# Design review: a minibinder against a bacterial RidA family protein

Target, a bacterial RidA family protein: MRVHEVIHTDKGPAALGPYSQATKLPVGDRSLVFVAGQIPLDPETGELIGGSAGDQAHRVMQNVQVILEAAGSSLDQVLKTTIFLSSMDLFAEVNEAYASYFVDAPPARATVAVAGLPKNVEVEIEVLGYC

Starting binder, 83 residues: HLSKDEQIQQILNSQADIDREIMKELGLDPPKDVEEHEPANPGNDTIVEAKDLNSVEKKNKAAELARATTEALTKKAIKVLLS

Here is the predicted structure of the unmutated complex.
Amino acid sequence: MRVHEVIHTDKGPAALGPYSQATKLPVGDRSLVFVAGQIPLDPETGELIGGSAGDQAHRVMQNVQVILEAAGSSLDQVLKTTIFLSSMDLFAEVNEAYASYFVDAPPARATVAVAGLPKNVEVEIEVLGYC
Amino acid sequence: HLSKDEQIQQILNSQADIDREIMKELGLDPPKDVEEHEPANPGNDTIVEAKDLNSVEKKNKAAELARATTEALTKKAIKVLLS
Repeated sequence: MRVHEVIHTDKGPAALGPYSQATKLPVGDRSLVFVAGQIPLDPETGELIGGSAGDQAHRVMQNVQVILEAAGSSLDQVLKTTIFLSSMDLFAEVNEAYASYFVDAPPARATVAVAGLPKNVEVEIEVLGYC
Repeated sequence: HLSKDEQIQQILNSQADIDREIMKELGLDPPKDVEEHEPANPGNDTIVEAKDLNSVEKKNKAAELARATTEALTKKAIKVLLS
């Protein structure tokens, strides 16, 4: 009776709580893909990576990419992203990494600084895609 | 004459207008320009600076804004796809 498909891949970090990596909703001839907010977890170890906010943003986008691909989507099929930062001081570094994943028409984007993020991370990115 | 994909892109480009309406509902001030960078496409790239939000409550409302705007845009896109 579920109207949506649950997406899972071992190429992305396992869910750390009661959520799916993504869900896929049929809409007419297309599907919308809702990627749960990704944080910079190593998909093999489940641990947060170290490094700069740029390194963390790269890890986040790579996790988004493999989850989109598991849904039959891709980074070329992203409609909107939401970037949650622990501080806007991180914006330039995160933006440089993020931009490298969109070469043509980048998706709609919102970037916000928030009071707290899971596991006290600095970067979380939530994605709406299609296929 | 717009394709469904083009209609969806127009909806996404209206993000700033939708943000403004939801900010009013949440009791937030309208977004200010980020003086270091003016958006190349002001309709689909929104930055809510922490510097304009001076409390944990306002930061939580900014996160609520981002998610509510996504829900509103998604709802509009679904209507186009089903039309």

The site lay mostly on the target's strands. In the starting design, binder strand 2 paired with the target backbone at R109 and T111. Binder helix 2 ran from the target loop at V114 and A115 to a hydrophobic patch at V27, L32 and F34, while helix 1 reached target R30, L79, K80, A108 and R109.

All structures and binding effects described here were computed, and none has been checked by experiment. Each candidate was made from, and compared with, the best design so far, called the reference.

## The far end of helix 2

The first candidate was L82Y, and it was predicted to hurt binding badly. Binder L82 had rested against target V27, whereas the tyrosine version could not be placed reliably on the target. A large ring with a hydroxyl may fit this small aliphatic surface poorly, though no dependable contacts were available to confirm that.

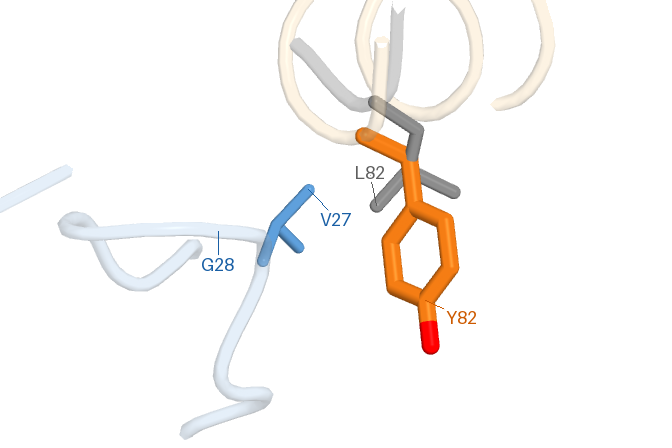
L82Y beside target V27 and G28, with the old side chain in gray, the new one in orange and target residues in blue. Dashes in these pictures mark polar contacts in a single prediction; some don't hold up in repeat predictions, and the text doesn't count them.

What L82S did to predicted binding was weaken it. The pose was again uncertain, but a short, polar serine would be expected to give up the hydrophobic contact with target V27. Since both a larger and a smaller residue lost, leucine's size and nonpolar character probably suited the position, and L82 stayed.

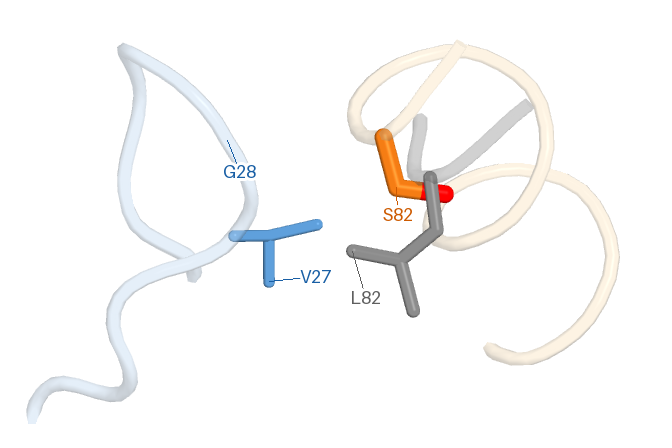
L82S beside target V27 and G28.

## Strand 2 and the preceding loop

According to the model, V48Y likely enhanced binding by a large margin. Binder V48 had formed a backbone hydrogen bond with target T111 and leaned on V112. Tyrosine kept both, reached target A110 and extended the backbone pairing to A113, while binder T46 lost its contact with A110. The ring plausibly covered more of the target strand and helped the two backbones align over a longer stretch. This candidate became the reference.

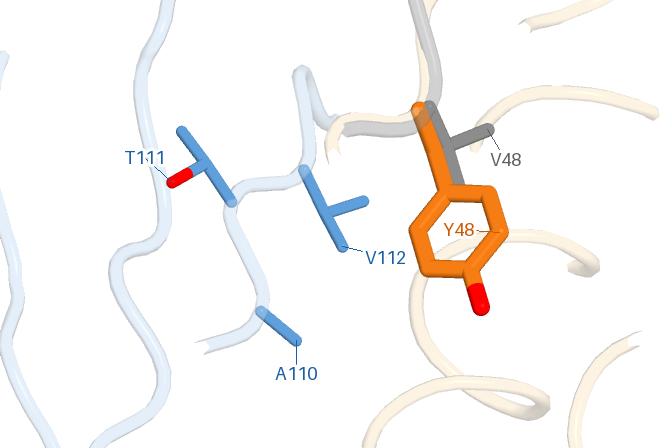
V48Y with target A110, T111 and V112.

With N41R, the modelled complex stayed about as stable as before. Neither asparagine nor arginine made a lasting target contact from this binder loop, so the added charge apparently had no partner. The reference was unchanged.

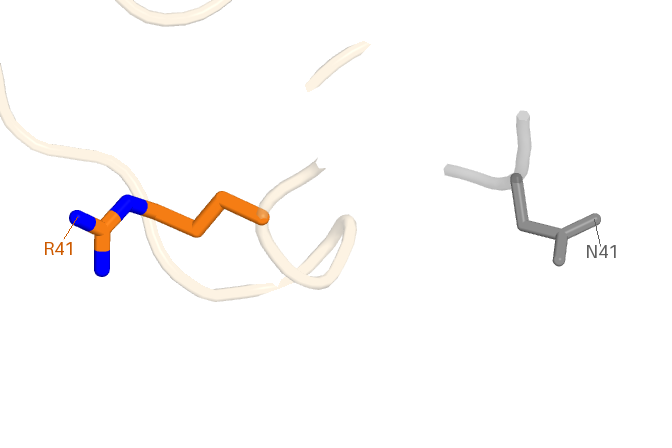
N41R, with the old binder laid onto the new pose and no target residue near enough to be drawn.

## Strand 2 and the body of helix 2

The candidate combining D45M and K59N came out as a much looser predicted binder than the reference. Binder D45 had formed a salt bridge with target R109, and binder K59 had lain against target V114 and A115. Methionine cannot replace that charge pair, and asparagine lacks lysine's long hydrocarbon stem. No trustworthy pose emerged, and the loss could not be divided between the mutations.

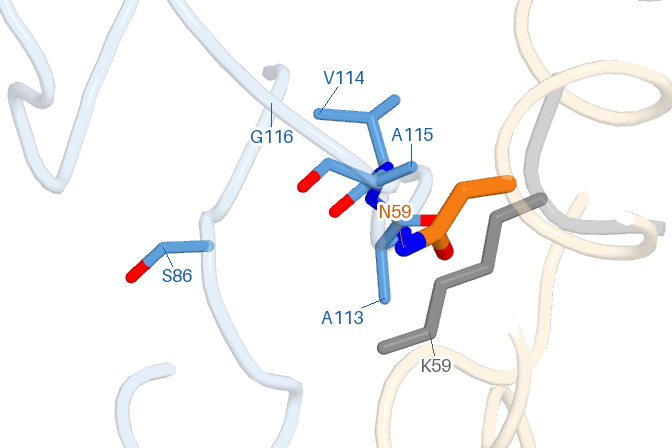
K59N, laid onto the earlier design's pose, with target S86 and A113 through G116.

Next came K59Q alone, which was predicted to hurt binding severely and gave no dependable pose. Position 59 was therefore sensitive even with binder D45 intact. Lysine often acts as a hydrophobic residue with a charged tip, and the shorter glutamine may have brought its polar amide to where target V114 and A115 preferred carbon. K59 was retained.

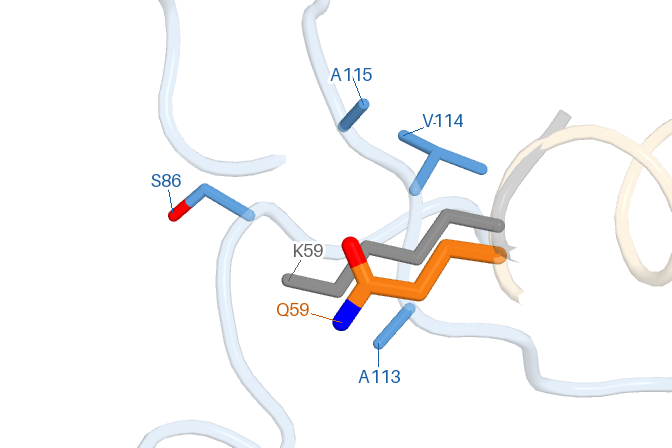
K59Q with target S86, A113, V114 and A115.

The effect of R67Y was to weaken computed binding greatly. Both arginine and tyrosine lay against target F84, so that contact did not explain the result. Target E124 and E126 were nearby, and losing a positive charge beside those acids was a plausible cause. The binder kept R67.

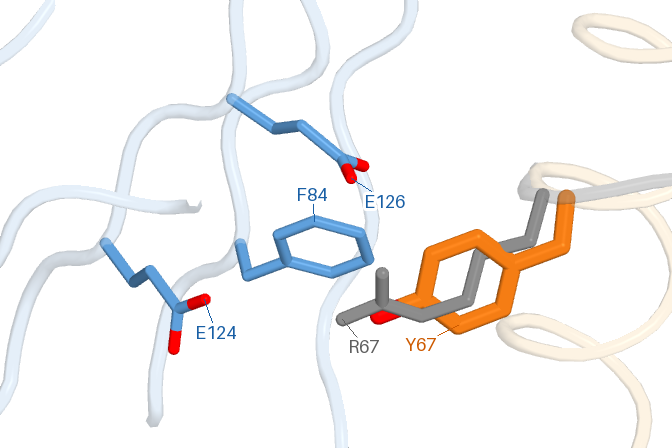
R67Y with target F84, E124 and E126.

By the model's account, T46Y together with I47M likely diminished binding sharply. Binder T46 had paired with the backbone of target R109 and T111, and binder I47 had nestled against target M88 and F91. The double mutant found no convincing placement. Both original residues are β-branched, which favors an extended strand, so their replacement may have disturbed strand shape as well as side-chain fit. Neither mutation was tested alone, and neither was kept.

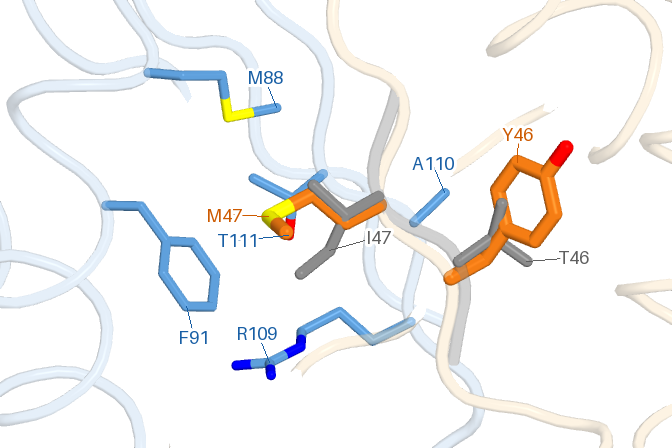
T46Y and I47M with target M88, F91, R109, A110 and T111.

## The margins of helix 2

Owing to N41R with A77I, the predicted complex strengthened. Binder R41 still had no steady partner, but I77 grazed target L32 and L79, where alanine had made no lasting contact. Because N41R alone had been neutral against the same reference, the isoleucine was the likelier source of the gain, perhaps by extending the hydrophobic face of the helix. Both mutations were carried forward.

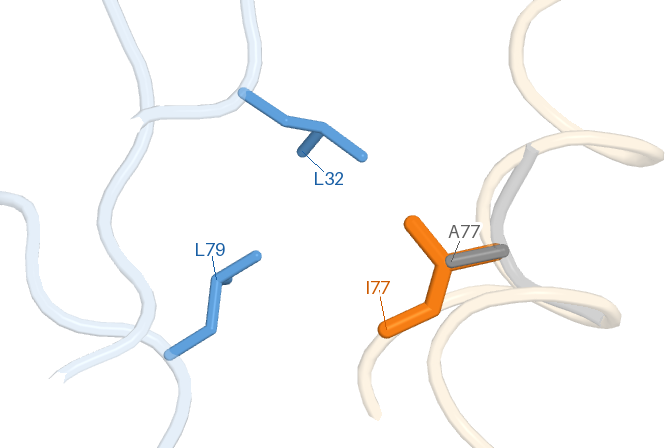
A77I with target L32 and L79.

The A62L candidate was a much tighter predicted binder than the reference and replaced it. Alanine had only brushed target V112, and leucine lightly touched A113 as well. Elsewhere, binder D45 gained packing against target R109, as did binder I47 against T111. At target K80, binder Q15 traded a hydrogen bond for packing, and binder T70 lost its packing. The direct contact seemed too light to explain so large a gain, so leucine may have helped seat the helix and strand together.

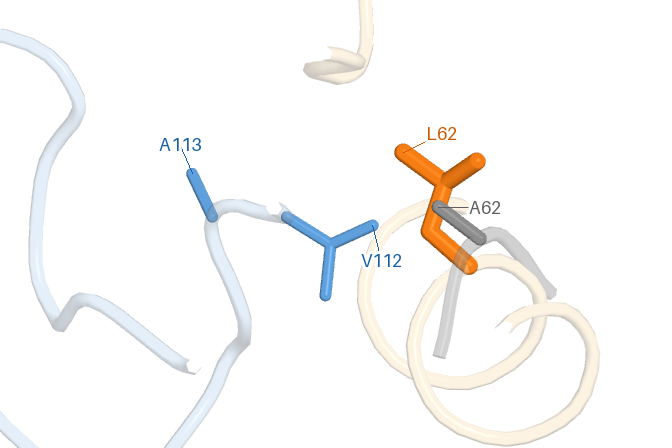
A62L with target V112 and A113.

Then came I77V, which made no appreciable difference to predicted binding. In the reference, binder I77 skimmed target L32, L79 and L128, and valine lost only the touch on L128. That touch appeared dispensable, with a smaller branched hydrophobic residue serving about as well. I77 remained in the reference.

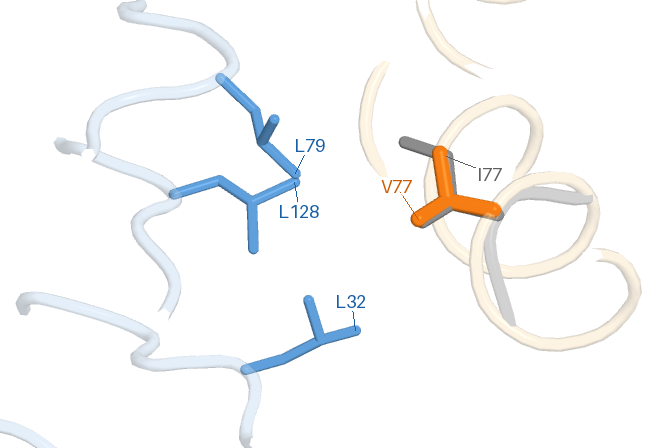
I77V with target L32, L79 and L128.

## The strand pairing and its flanking helices

What Y48S and I77H together did to modelled binding was weaken it drastically. Binder Y48 had covered target V112 while pairing with T111 and A113, and binder I77 had bordered the target's leucines. The new pose was too uncertain to read. Serine presumably removed packing beside the strand, and histidine put a polar ring next to a nonpolar patch, but either or both could have been responsible. The pair was dropped.

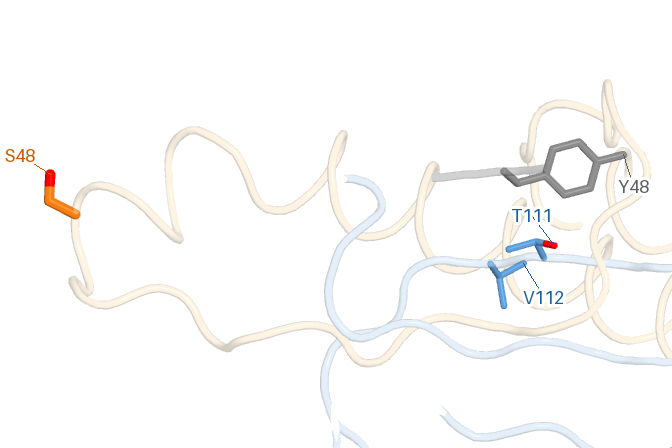
Y48S, laid onto the earlier design's pose, with target T111 and V112.

The model indicated that D5Y, in helix 1, likely had little effect on binding. The salt bridge from binder D5 to target R30 disappeared, and tyrosine found no stable contact. Binder H37 gained contact with target M88 and binder R41 hydrogen-bonded to the backbone of target P107, while binder D45 lost its packing against R109. Either the salt bridge contributed little or these shifts offset its loss. The reference kept D5.

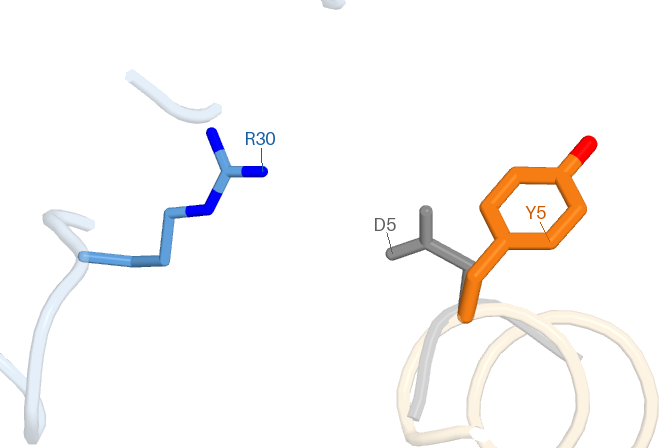
D5Y with target R30.

As a result of Y48V and L62E, the computed complex weakened greatly. Valine kept its contacts with target T111 and V112 but lost the backbone bond to A113, and glutamate merely brushed V112. Packing of binder D45 on target R109 and of binder I47 on T111 vanished, and binder Q15, T46 and T70 resumed their earlier contacts. The interface had largely slipped back to its older arrangement. Undoing V48Y probably cost something, as might a carboxylate beside nonpolar residues, but the shares were not separable. Y48 and L62 stayed.

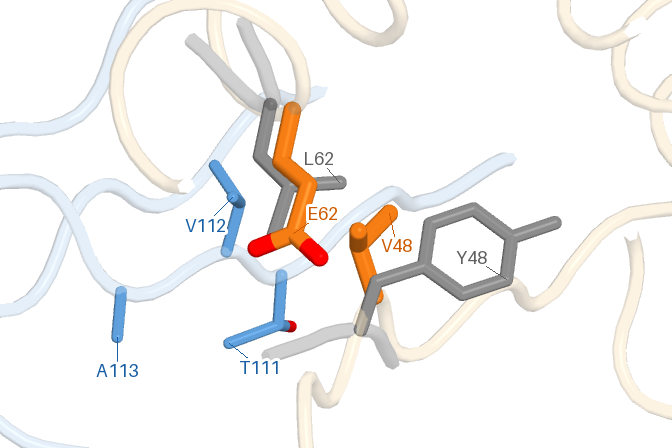
Y48V and L62E with target T111, V112 and A113.

## Either side of strand 2

For N44G, the predicted binding was on par with the reference. Glycine in this binder loop lost the packing against target A108 but preserved the backbone hydrogen bond to R109. Binder Q15 regained its hydrogen bond to target K80, and binder H37 met target M88. The asparagine side chain therefore seemed dispensable, although removing it brought no gain and N44 stayed.

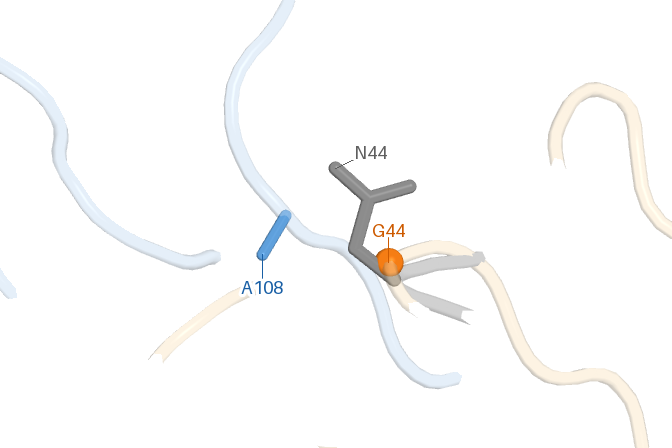
N44G with target A108.

Another candidate paired N44D with Y48W, and it left expected binding essentially unchanged. Aspartate reproduced asparagine's contacts with target A108 and R109, and tryptophan reproduced tyrosine's with T111, V112 and A113. Binder H37 and R41 also picked up target M88 and the P107 backbone, respectively. This suggested that a large aromatic at position 48 mattered more than the tyrosine hydroxyl, though offsetting effects could not be excluded. Neither mutation was adopted.

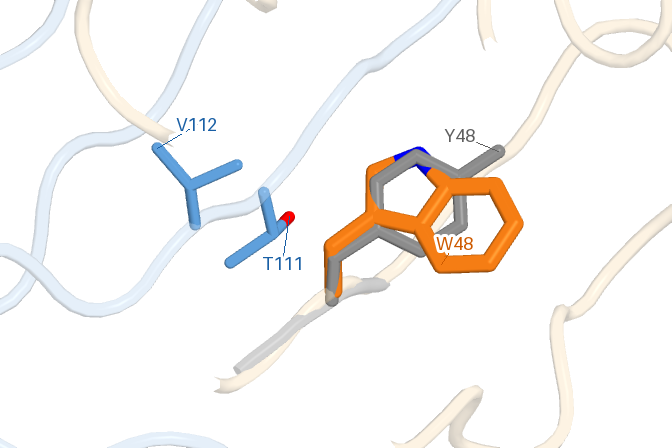
Y48W with target T111 and V112.

The predicted effect of V56P was to weaken binding. Valine and proline both made only glancing contact with target A115. Farther away, binder D45 lost packing against target R109, and at target K80 binder Q15 switched from packing to a hydrogen bond while T70 did the reverse. Proline lacks a backbone amide hydrogen and restricts chain geometry, so it may have distorted the early part of helix 2 and shifted distant contacts. V56 was retained.

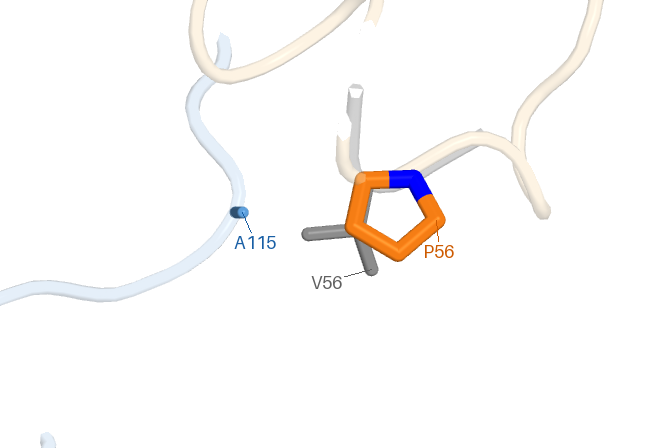
V56P with target A115.

## The whole interface

The best design carried N41R, V48Y, A62L and A77I. It was predicted to bind far better than the starting binder, and its interface was modelled with confidence.

Final binder: HLSKDEQIQQILNSQADIDREIMKELGLDPPKDVEEHEPARPGNDTIYEAKDLNSVEKKNKLAELARATTEALTKKIIKVLLS

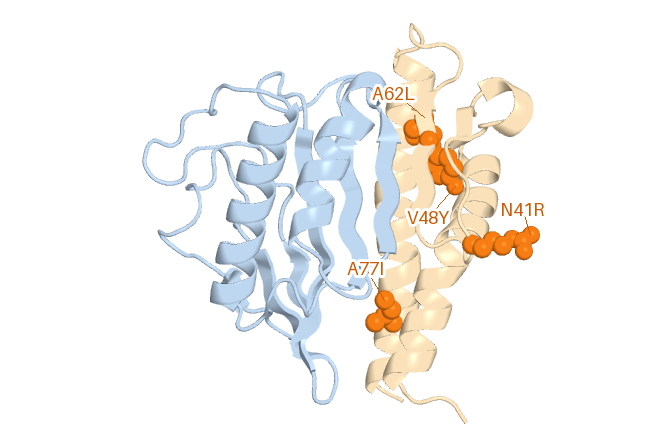
The final complex, with the target in pale blue, the binder in pale orange and side chains that differ from the start as orange spheres.

The predictions favored a binder that paired its backbone with target R109, T111 and A113 through positions 44, 46 and 48. Position 48 did best with a large aromatic over target V112. Alongside it, the favored design kept an acid at 45 facing target R109 and β-branched residues at 46 and 47, the latter against target M88 and F91, although these were only changed in combinations.

Along helix 2, the predictions favored lysine at 59 against target V114 and A115, leucine at 62, isoleucine or valine at 77, and leucine at 82 against target V27. Arginine was preferred at 67, where in the final design it lay on target F84 and formed a salt bridge with E126. Binder I78 and L81 also covered the hydrophobic patch but were never varied, while positions 5, 41 and 44 tolerated the changes tried.

The modelled results argued against glutamine at 59, tyrosine at 67, tyrosine or serine at 82, and proline at 56. With less certainty, since they came in pairs, they also argued against serine at 48 and polar or charged side chains at 62 and 77.